# A nanobody against the regulatory protein TetR

Target, TetR from Actinomycetes (possibly one domain of it): MSERAGWAAGGAGGEDGGVAEPIASESPRRRGRRRAGADTRGALLEAARAEFGERGFDGATVRRIAERAGVDAAMVNHWFGGKEQLFVAALDFPIDIATILDRVLPGPPEELGARIIRTFLGVWDATGGAPLGTLIRSVASHETAAGMMREFVGTALAQRLVRPVAPDRHELRAALCGSQIIGLGMIRYVLRLEPIASAGHDEVVSATAPTLQRYLTGPLD

Starting nanobody: QLQLVETGGGLVKPGGSLRLSCVVSGFDVGLSRMAWVRQAPGKELEWVSTISGIFGFAYYEDSVRGRFTISTDNAKNTLYLQMSSLKPEDTAVYYCARELFGFSGETVFDGPWGQGTQVTVSS

Here is the predicted structure of the unmutated complex.
């Protein structure tokens, strides 16, 4: 399969034929999606998320990932360069920070805590919590995962969410917010501890947002 | 307005170098997973390279690994592709886009689509 023609071979959508955006809105000029069809790269990422989520970095193998994806193990090196690069790619996709920020930044700063919690619950439920579980299981034992978590706190939380609304101590407030978001994710999606694992989104937001809001804009003392 | 503008292409001899630029308006390159894709005449769109927005990790298709480097300048909201050791098979129109994945593991490149920038490698 020279030049990866196969990953464009499926029922690809045209530049104009994407289904993502309304045609008549203020949307960009003819935004479209191109589908990669029978995408070996995508299949490997999906299989990798499952294997890393079940077994962690050390327990997952390139061979089992390739078997789950239905492809030759050599394709991991071909598309990603190796197990470490595949691990990073598998974690990177499900953490769509740009979409999270676009959903939470607009609006009254005194309601930011609620928007943050609701958005994370929505993203996590849509992905089954698997990418979060993989990241959390890996943080203590794998420097790449720890680095990703620190970058999330230092860039997404501190610079993009906290700094615009907080009166002071932006890094401390971001770390406090991070502790609550990561902790909620751990309890609900990794440990699946009741009653939080099954609680409705409105209930979780009502209970957790006031604390997050205090860390964002309120007094810490 | 969402807009992507690719520049930096041209005619080069085999072994030469070029740097492509993609200036983005309307969304933050530093928060998006950005990709370079290319299309040779009569061929389908091919993925070349992806950079993670917030994490900064780079991934490359096998035939370009070691020769191409993807990067961003977040202050200029610009994506780059530094190409070296160019080969005739790198001849294509190069586009930048956001990279997304569907629920079935499919890779989707999302616009807005620019006109691309032509790279021609020939003796």
């Amino acid at each position: 399969m020279s030049e990866r023609a196969g990953w464009a071979a499926g029922g690809a959508g045209g530049e104009d034929g994407g289904v993502a955006e309304p045609i008549a809105s203020e949307s960009p000029r003819r935004r479209g999606r191109r589908r990669a069809g029978a995408d070996t790269r995508g299949a490997l990422l999906e299989a990798a998320r499952a294997e890393f989520g079940e077994r962690g970095f050390d327990g997952a193998t390139v061979r089992r990932i390739a078997e789950r994806a239905g492809v030759d193990a050599a394709m991991v090196n071909h598309w990603f360069g190796g197990k470490e690069q595949l691990f990073v790619a598998a974690l990177d996709f499900p953490i769509d920070i740009a979409t999270i920020l676009d959903r939470v930044l607009p609006g009254p700063p005194e309601e930011l805590g609620a928007r943050i919690i609701r958005t994370f619950l929505g993203v996590w439920d849509a992905t089954g919590g698997a990418p979060l579980g993989t990241l959390i299981r890996s943080v203590a034992s794998h420097e790449t995962a720890a680095g990703m978590m620190r970058e999330f706190v230092g860039t997404a939380l501190a610079q993009r969410l906290v700094r615009p609304v907080a009166p002071d101590r932006h890094e401390l407030r971001a770390a406090l917010c991070g502790s609550q978001i990561i902790g909620l994710g751990m309890i609900r999606y990794v440990l699946r501890l009741e009653p939080i694992a099954s609680a409705g989104h409105d209930e979780v937001v009502s209970a957790t947002a006031p604390t997050l809001q205090r860390y964002l804009t309120g007094p810490l003392d | 307005q969402l807009q992507l503008v690719e520049t930096g292409g041209g005619l080069v001899k085999p072994g030469g170098s070029l740097r492509l630029s993609c200036v983005v308006s309307g969304f933050d390159v530093g928060l998006s997973r950005m990709a370079w894709v290319r299309q040779a005449p009569g061929k389908e769109l091919e993925w070349v390279s992806t950079i993670s927005g917030i994490f900064g990790f780079a991934y490359y298709e096998d035939s370009v690994r070691g020769r191409f480097t993807i990067s961003t300048d977040n202050a200029k909201n610009t994506l780059y592709l530094q190409m070296s050791s160019l080969k005739p098979e790198d001849t294509a129109v190069y586009y930048c886009a956001r990279e997304l994945f569907g629920f079935s593991g499919e890779t989707v490149f999302d616009g807005p689509w620019g006109q691309g920038t032509q790279v021609t490698v020939s003796s």

The site combines a basic TetR loop around Arg29 to Arg35 with a largely helical surface that includes Arg41, Val88, Asp92, Ile97, Met148 and Arg160. The nanobody meets the loop with CDR3 and its framework, while CDR1 and CDR2 lie on the helical surface. Numbering is sequential along each chain and follows no antibody scheme.

All structures and binding outcomes here are computed predictions, not measurements. Each mutant is made from the incumbent, the best nanobody so far, and compared with it.

## The aromatic residues of CDR2 and CDR3

The first mutation, p.Phe101Asn, replaces a CDR3 ring that rests against target Leu45 and Phe93. Predicted binding is weaker, so the starting design stays. The mutant has no reliable pose, and lost hydrophobic packing is only a possible cause.

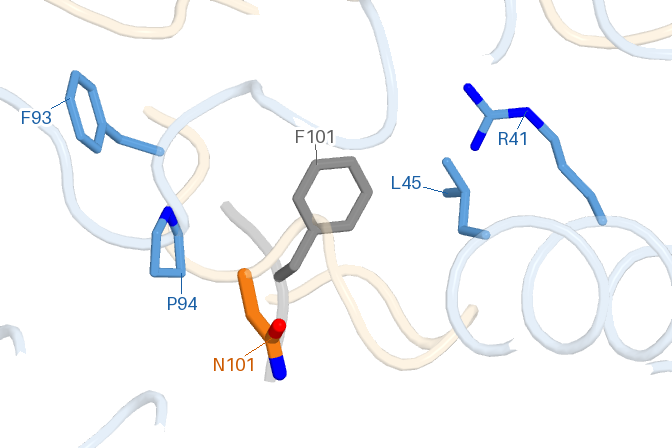
The p.Phe101Asn site near target Leu45 and Phe93, with the old side chain gray, the new one orange and target residues blue. Here and below, any dashes link polar atoms that lie close in one sampled model; the text counts only contacts that most of the models share.

The next mutant combines p.Phe101Asn with p.Phe57Tyr, at a CDR2 ring touching target Val88, Thr144 and Met148. It outperforms the start in silico and becomes the incumbent, carrying both mutations forward. In a shifted pose, Tyr57 keeps Val88, Asn101 only grazes the target, and binder Ser32 gains a hydrogen bond to target Asp96. Since Asn101 alone is a loss, the tyrosine appears responsible in this background, though its own contacts do not explain why.

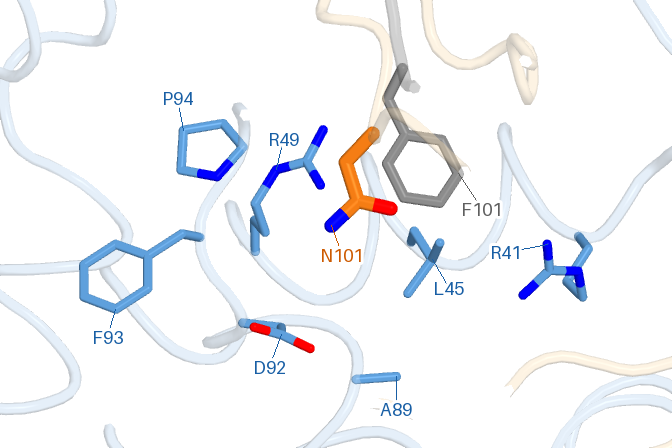
The p.Phe101Asn site in the double mutant, with target Leu45, Arg49, Phe93 and Pro94.

Next, p.Phe55Met comes with p.Phe109Tyr. Phe55 in CDR2 lies against target Asp92, Met148 and Glu151, while Phe109 in CDR3 touches target Ala36 and shares a backbone hydrogen bond with Arg34. The result is a large predicted loss. No dependable pose emerges, and the effects of the flexible methionine and the added hydroxyl cannot be separated.

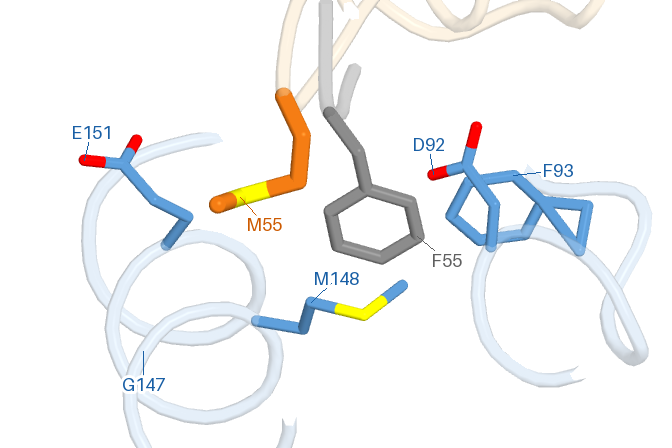
The p.Phe55Met site, with target Asp92, Met148 and Glu151.

With p.Tyr57Pro, the ring touching target Val88 gives way to proline. Predicted binding is much weaker, and the nanobody cannot be placed with confidence. Proline removes both the aromatic surface and a backbone NH, so it may distort this part of CDR2.

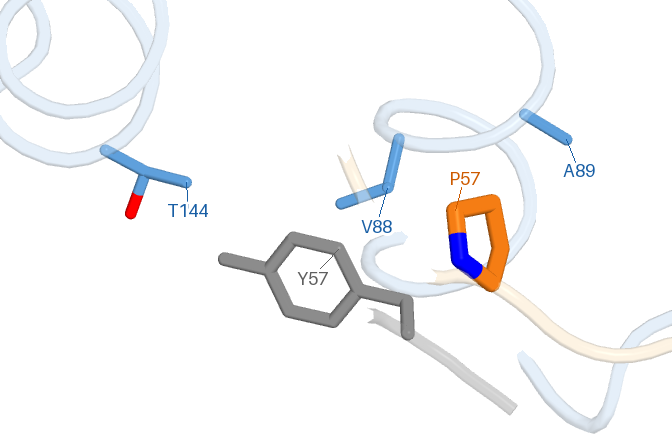
The p.Tyr57Pro site, with target Val88, Ala89 and Thr144.

## CDR3 along the basic loop and the Arg41 helix

The mutation p.Phe109Asp puts an acid in place of the residue contacting target Arg34 and Ala36. It underperforms in silico. Asp109 finds no stable partner, the pose moves, and binder Leu45 loses its contacts with target Arg34 and Gly37. Despite the loop's positive charge, this spot seems better served by a nonpolar ring.

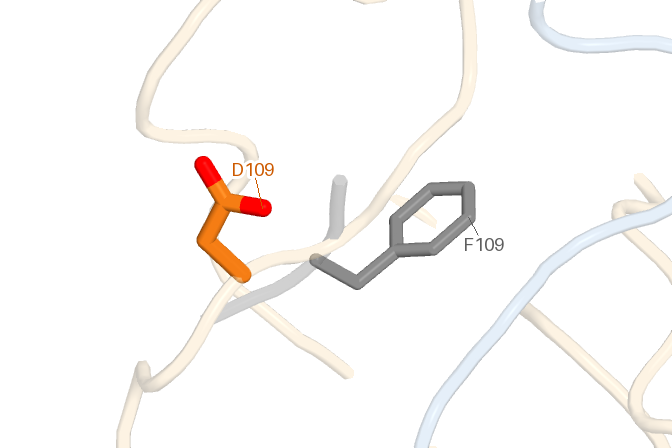
The p.Phe109Asp site, with the old binder laid onto the new pose and no target residue near enough to draw.

Binder Thr107 hydrogen-bonds to the backbone of target Gly42, and p.Thr107Ile exchanges its hydroxyl for an ethyl group. This is a large predicted gain, and Ile107 joins Tyr57 and Asn101 in the incumbent. The isoleucine nestles against target Arg41 and Gly42; elsewhere, binder Leu31 regains target Leu101 and binder Phe103 reaches target Ala126. Glycine leaves a helix surface exposed and arginine has an aliphatic stem, so together they probably suit a side chain that keeps threonine's beta branch but is more hydrophobic.

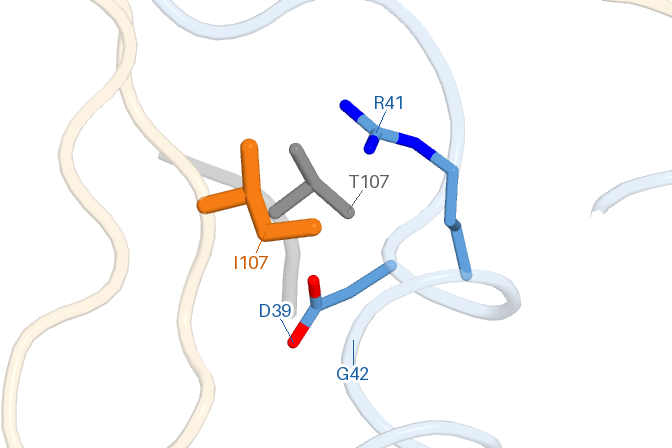
The p.Thr107Ile site, with target Asp39, Arg41 and Gly42.

At the end of CDR3, p.Pro112Glu changes a residue that merely brushes target Arg30. The mutant underperforms by a wide margin in silico. Glu112 lies against target Arg31, but the pose shifts and the hydrogen bonds to target Asp96 and Gly37 disappear. Proline may matter more for shaping CDR3 than for its own contact.

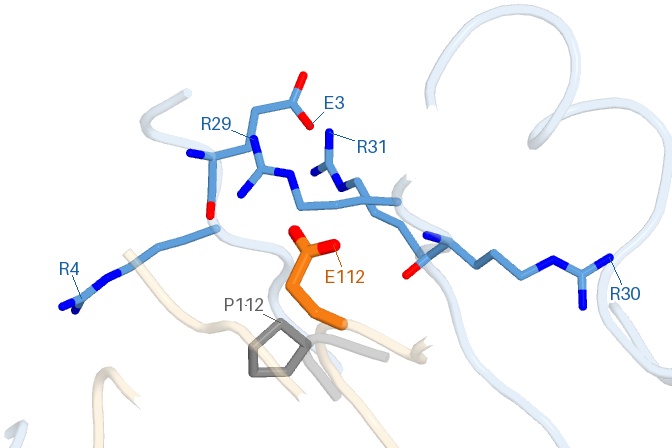
The p.Pro112Glu site, with target Arg29, Arg30 and Arg31.

The pair p.Ile107Ala and p.Phe109Leu shrinks the side chains covering target Arg41, Gly42 and Ala36. Predicted binding is far weaker. Leu109 preserves the phenylalanine's contacts, whereas Ala107 hardly reaches the target. That suggests lost packing at position 107, although neither mutation is tested alone.

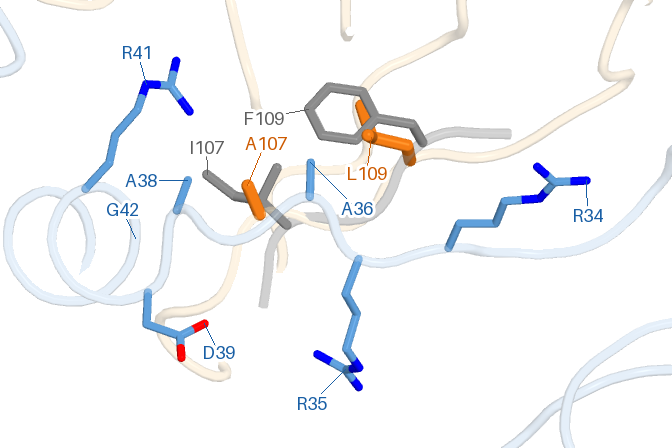
The p.Ile107Ala and p.Phe109Leu sites, with target Arg34, Ala36, Arg41 and Gly42.

In the incumbent, Asn101 touches target Pro94, and p.Asn101Ile makes this position hydrophobic again. Predicted binding is essentially unchanged, so asparagine stays. Ile101 contacts target Leu45 in a shifted pose that gains a hydrogen bond to target Arg49 but loses those to Ala98 and Phe93. These changes may roughly cancel.

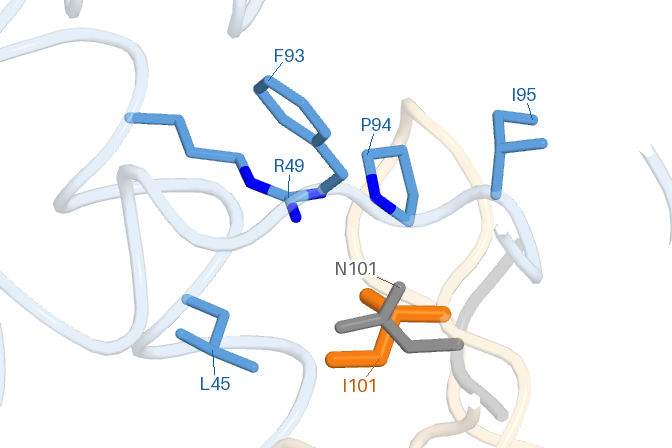
The p.Asn101Ile site, with target Leu45, Arg49, Phe93 and Pro94.

The mutation p.Ile107Leu moves the branch point of the side chain resting on target Arg41 and Gly42. A large predicted loss follows. Leu107 retains only Arg41, the pose changes, and binder Phe103 leaves target Ala126 and Thr127. Because the two residues are isomers, shape appears to matter here as well as hydrophobicity.

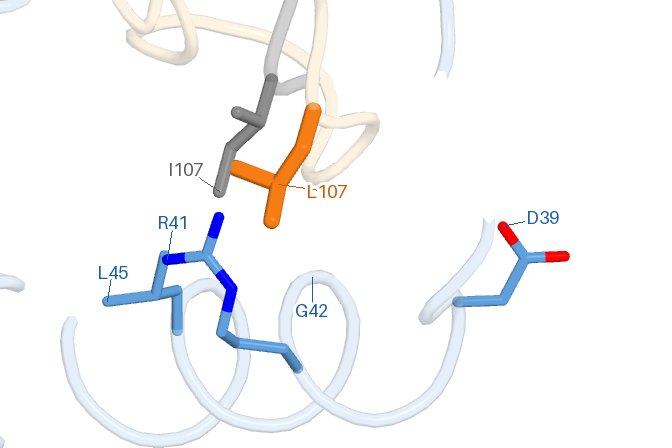
The p.Ile107Leu site, with target Arg41, Gly42 and Leu45.

## The helical surface and its CDR partners

Another mutant joins p.Tyr57Phe to p.Ile107Ala. Tyr57 now touches target Val88 and Met148, while Ile107 covers target Arg41 and Gly42. Predicted binding is much weaker, with no trustworthy pose. Both mutations remove residues associated with earlier gains, so either or both could contribute.

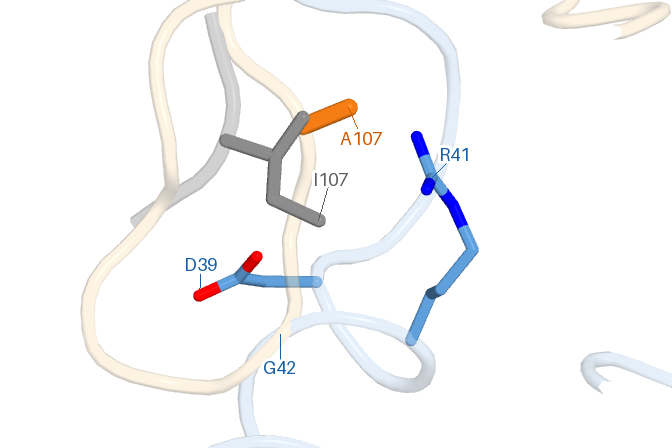
The p.Ile107Ala site, with the mutant laid onto the earlier pose beside target Asp39, Arg41 and Gly42.

The mutations p.Leu31Arg and p.Ile54Leu affect a shared patch. Leu31 in CDR1 contacts target Ile97, Ala98, Leu101 and Arg160, and Ile54 in CDR2 also touches Ile97. The mutant underperforms heavily in silico and has no well-defined pose. An arginine beside nonpolar residues and target Arg160 is plausibly unfavorable, but the altered branching at 54 may also count.

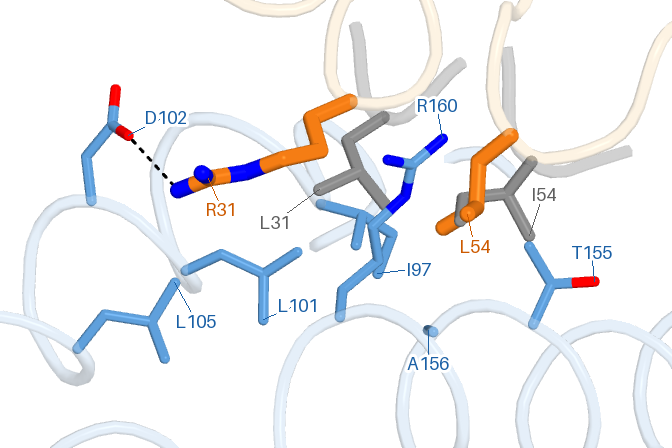
The p.Leu31Arg and p.Ile54Leu sites, with target Ile97, Leu101 and Arg160.

With p.Ile54Glu and p.Ile107Trp, two isoleucines are replaced, one facing target Ile97 and the other target Arg41 and Gly42. The predicted loss is large, and the placement is too uncertain to read contacts. Charge against a hydrophobic residue and a bulky indole against the helix are both possible causes.

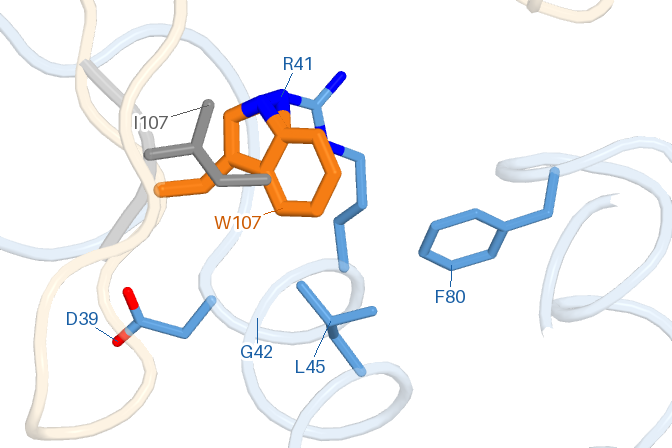
The p.Ile107Trp site, with target Arg41, Gly42, Leu45 and Phe80.

## Around the target's arginines

In CDR3, p.Glu99Asp shortens the acid that forms a salt bridge with target Arg41, while p.Pro112Gly replaces the proline skimming target Arg30. Predicted binding is far weaker. In the shifted pose, Asp99 has lost the bridge and Gly112 makes no lasting contact. Shorter reach, a looser backbone or both could be responsible.

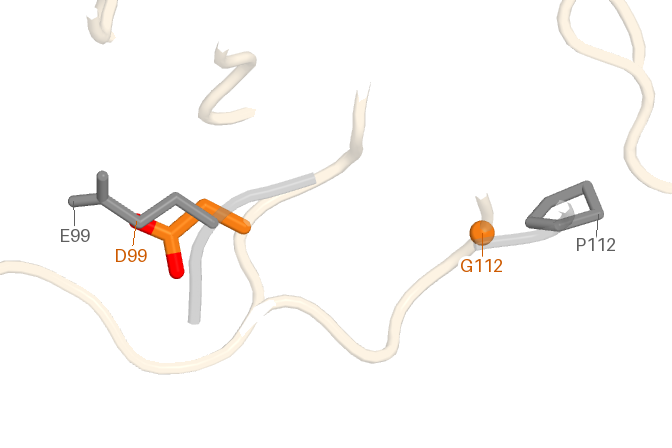
The p.Glu99Asp and p.Pro112Gly sites, with the old binder laid onto the new pose and no target residue near enough to draw.

The mutation p.Leu31Asp, at the leucine touching target Ile97, Ala98, Leu101 and Arg160, comes with p.Phe109Leu, at the residue contacting target Arg34 and Ala36. Together they give a large predicted loss. The pose moves, and Asp31 keeps its backbone bond to target Ala98 and forms a salt bridge with Arg160, but the nonpolar packing is gone. Leu109 trades its contacts for target Gly32. The new bridge apparently cannot make up for what the pair gives away.

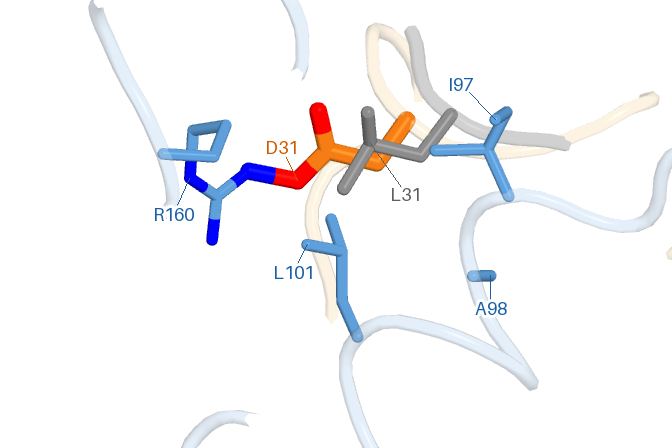
The p.Leu31Asp site, with target Ile97, Ala98, Leu101 and Arg160.

Binder Val108 leans on target Arg33, and p.Val108Glu places an opposite charge beside that arginine. The mutant underperforms in silico. Glu108 keeps the packing and adds a salt bridge, so its own contacts do not explain the loss. The cost of desolvating the charges may contribute, as may binder Phe103 parting from target Ala126.

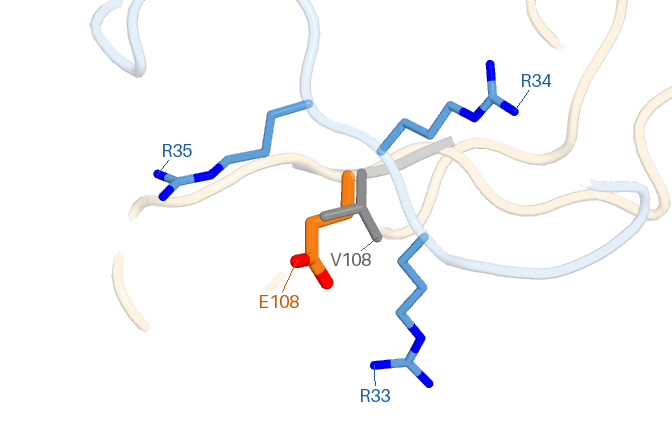
The p.Val108Glu site, with target Arg33, Arg34 and Arg35.

## The whole interface

The best design carries p.Phe57Tyr, p.Phe101Asn and p.Thr107Ile. Its predicted binding is much stronger than the start's, and its interface is modelled with moderate confidence.

Final nanobody: QLQLVETGGGLVKPGGSLRLSCVVSGFDVGLSRMAWVRQAPGKELEWVSTISGIFGYAYYEDSVRGRFTISTDNAKNTLYLQMSSLKPEDTAVYYCARELNGFSGEIVFDGPWGQGTQVTVSS

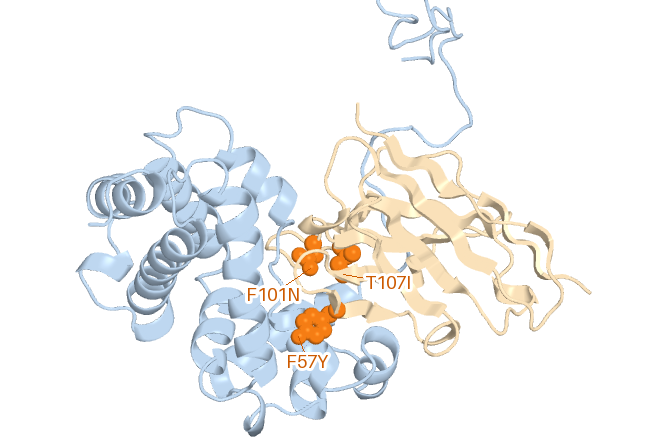
The final complex, with TetR pale blue, the nanobody pale orange and the side chains that differ from the start as orange spheres.

The predictions most clearly favor a hydrophobic, beta-branched isoleucine at binder position 107, against target Arg41 and Gly42. They also favor tyrosine at 57 beside target Val88, at least with Asn101, along with valine at 108, phenylalanine at 109 and proline at 112. In the final background, position 101 accepts asparagine or isoleucine about equally.

Double mutants suggest, less firmly, keeping binder Leu31 and Ile54 nonpolar around target Ile97, binder Phe55 aromatic against target Met148, and binder Glu99 long enough to reach target Arg41. Binder Arg33 and Ser52 pair with target Asp92, and framework Leu45, Trp47 and Trp113 add packing, but none of these is tested.

The predictions disfavor proline at 57, leucine at 107, and acids at 108, 109 or 112. Although this site is rich in arginine, they favor well-fitted nonpolar side chains over added negative charge.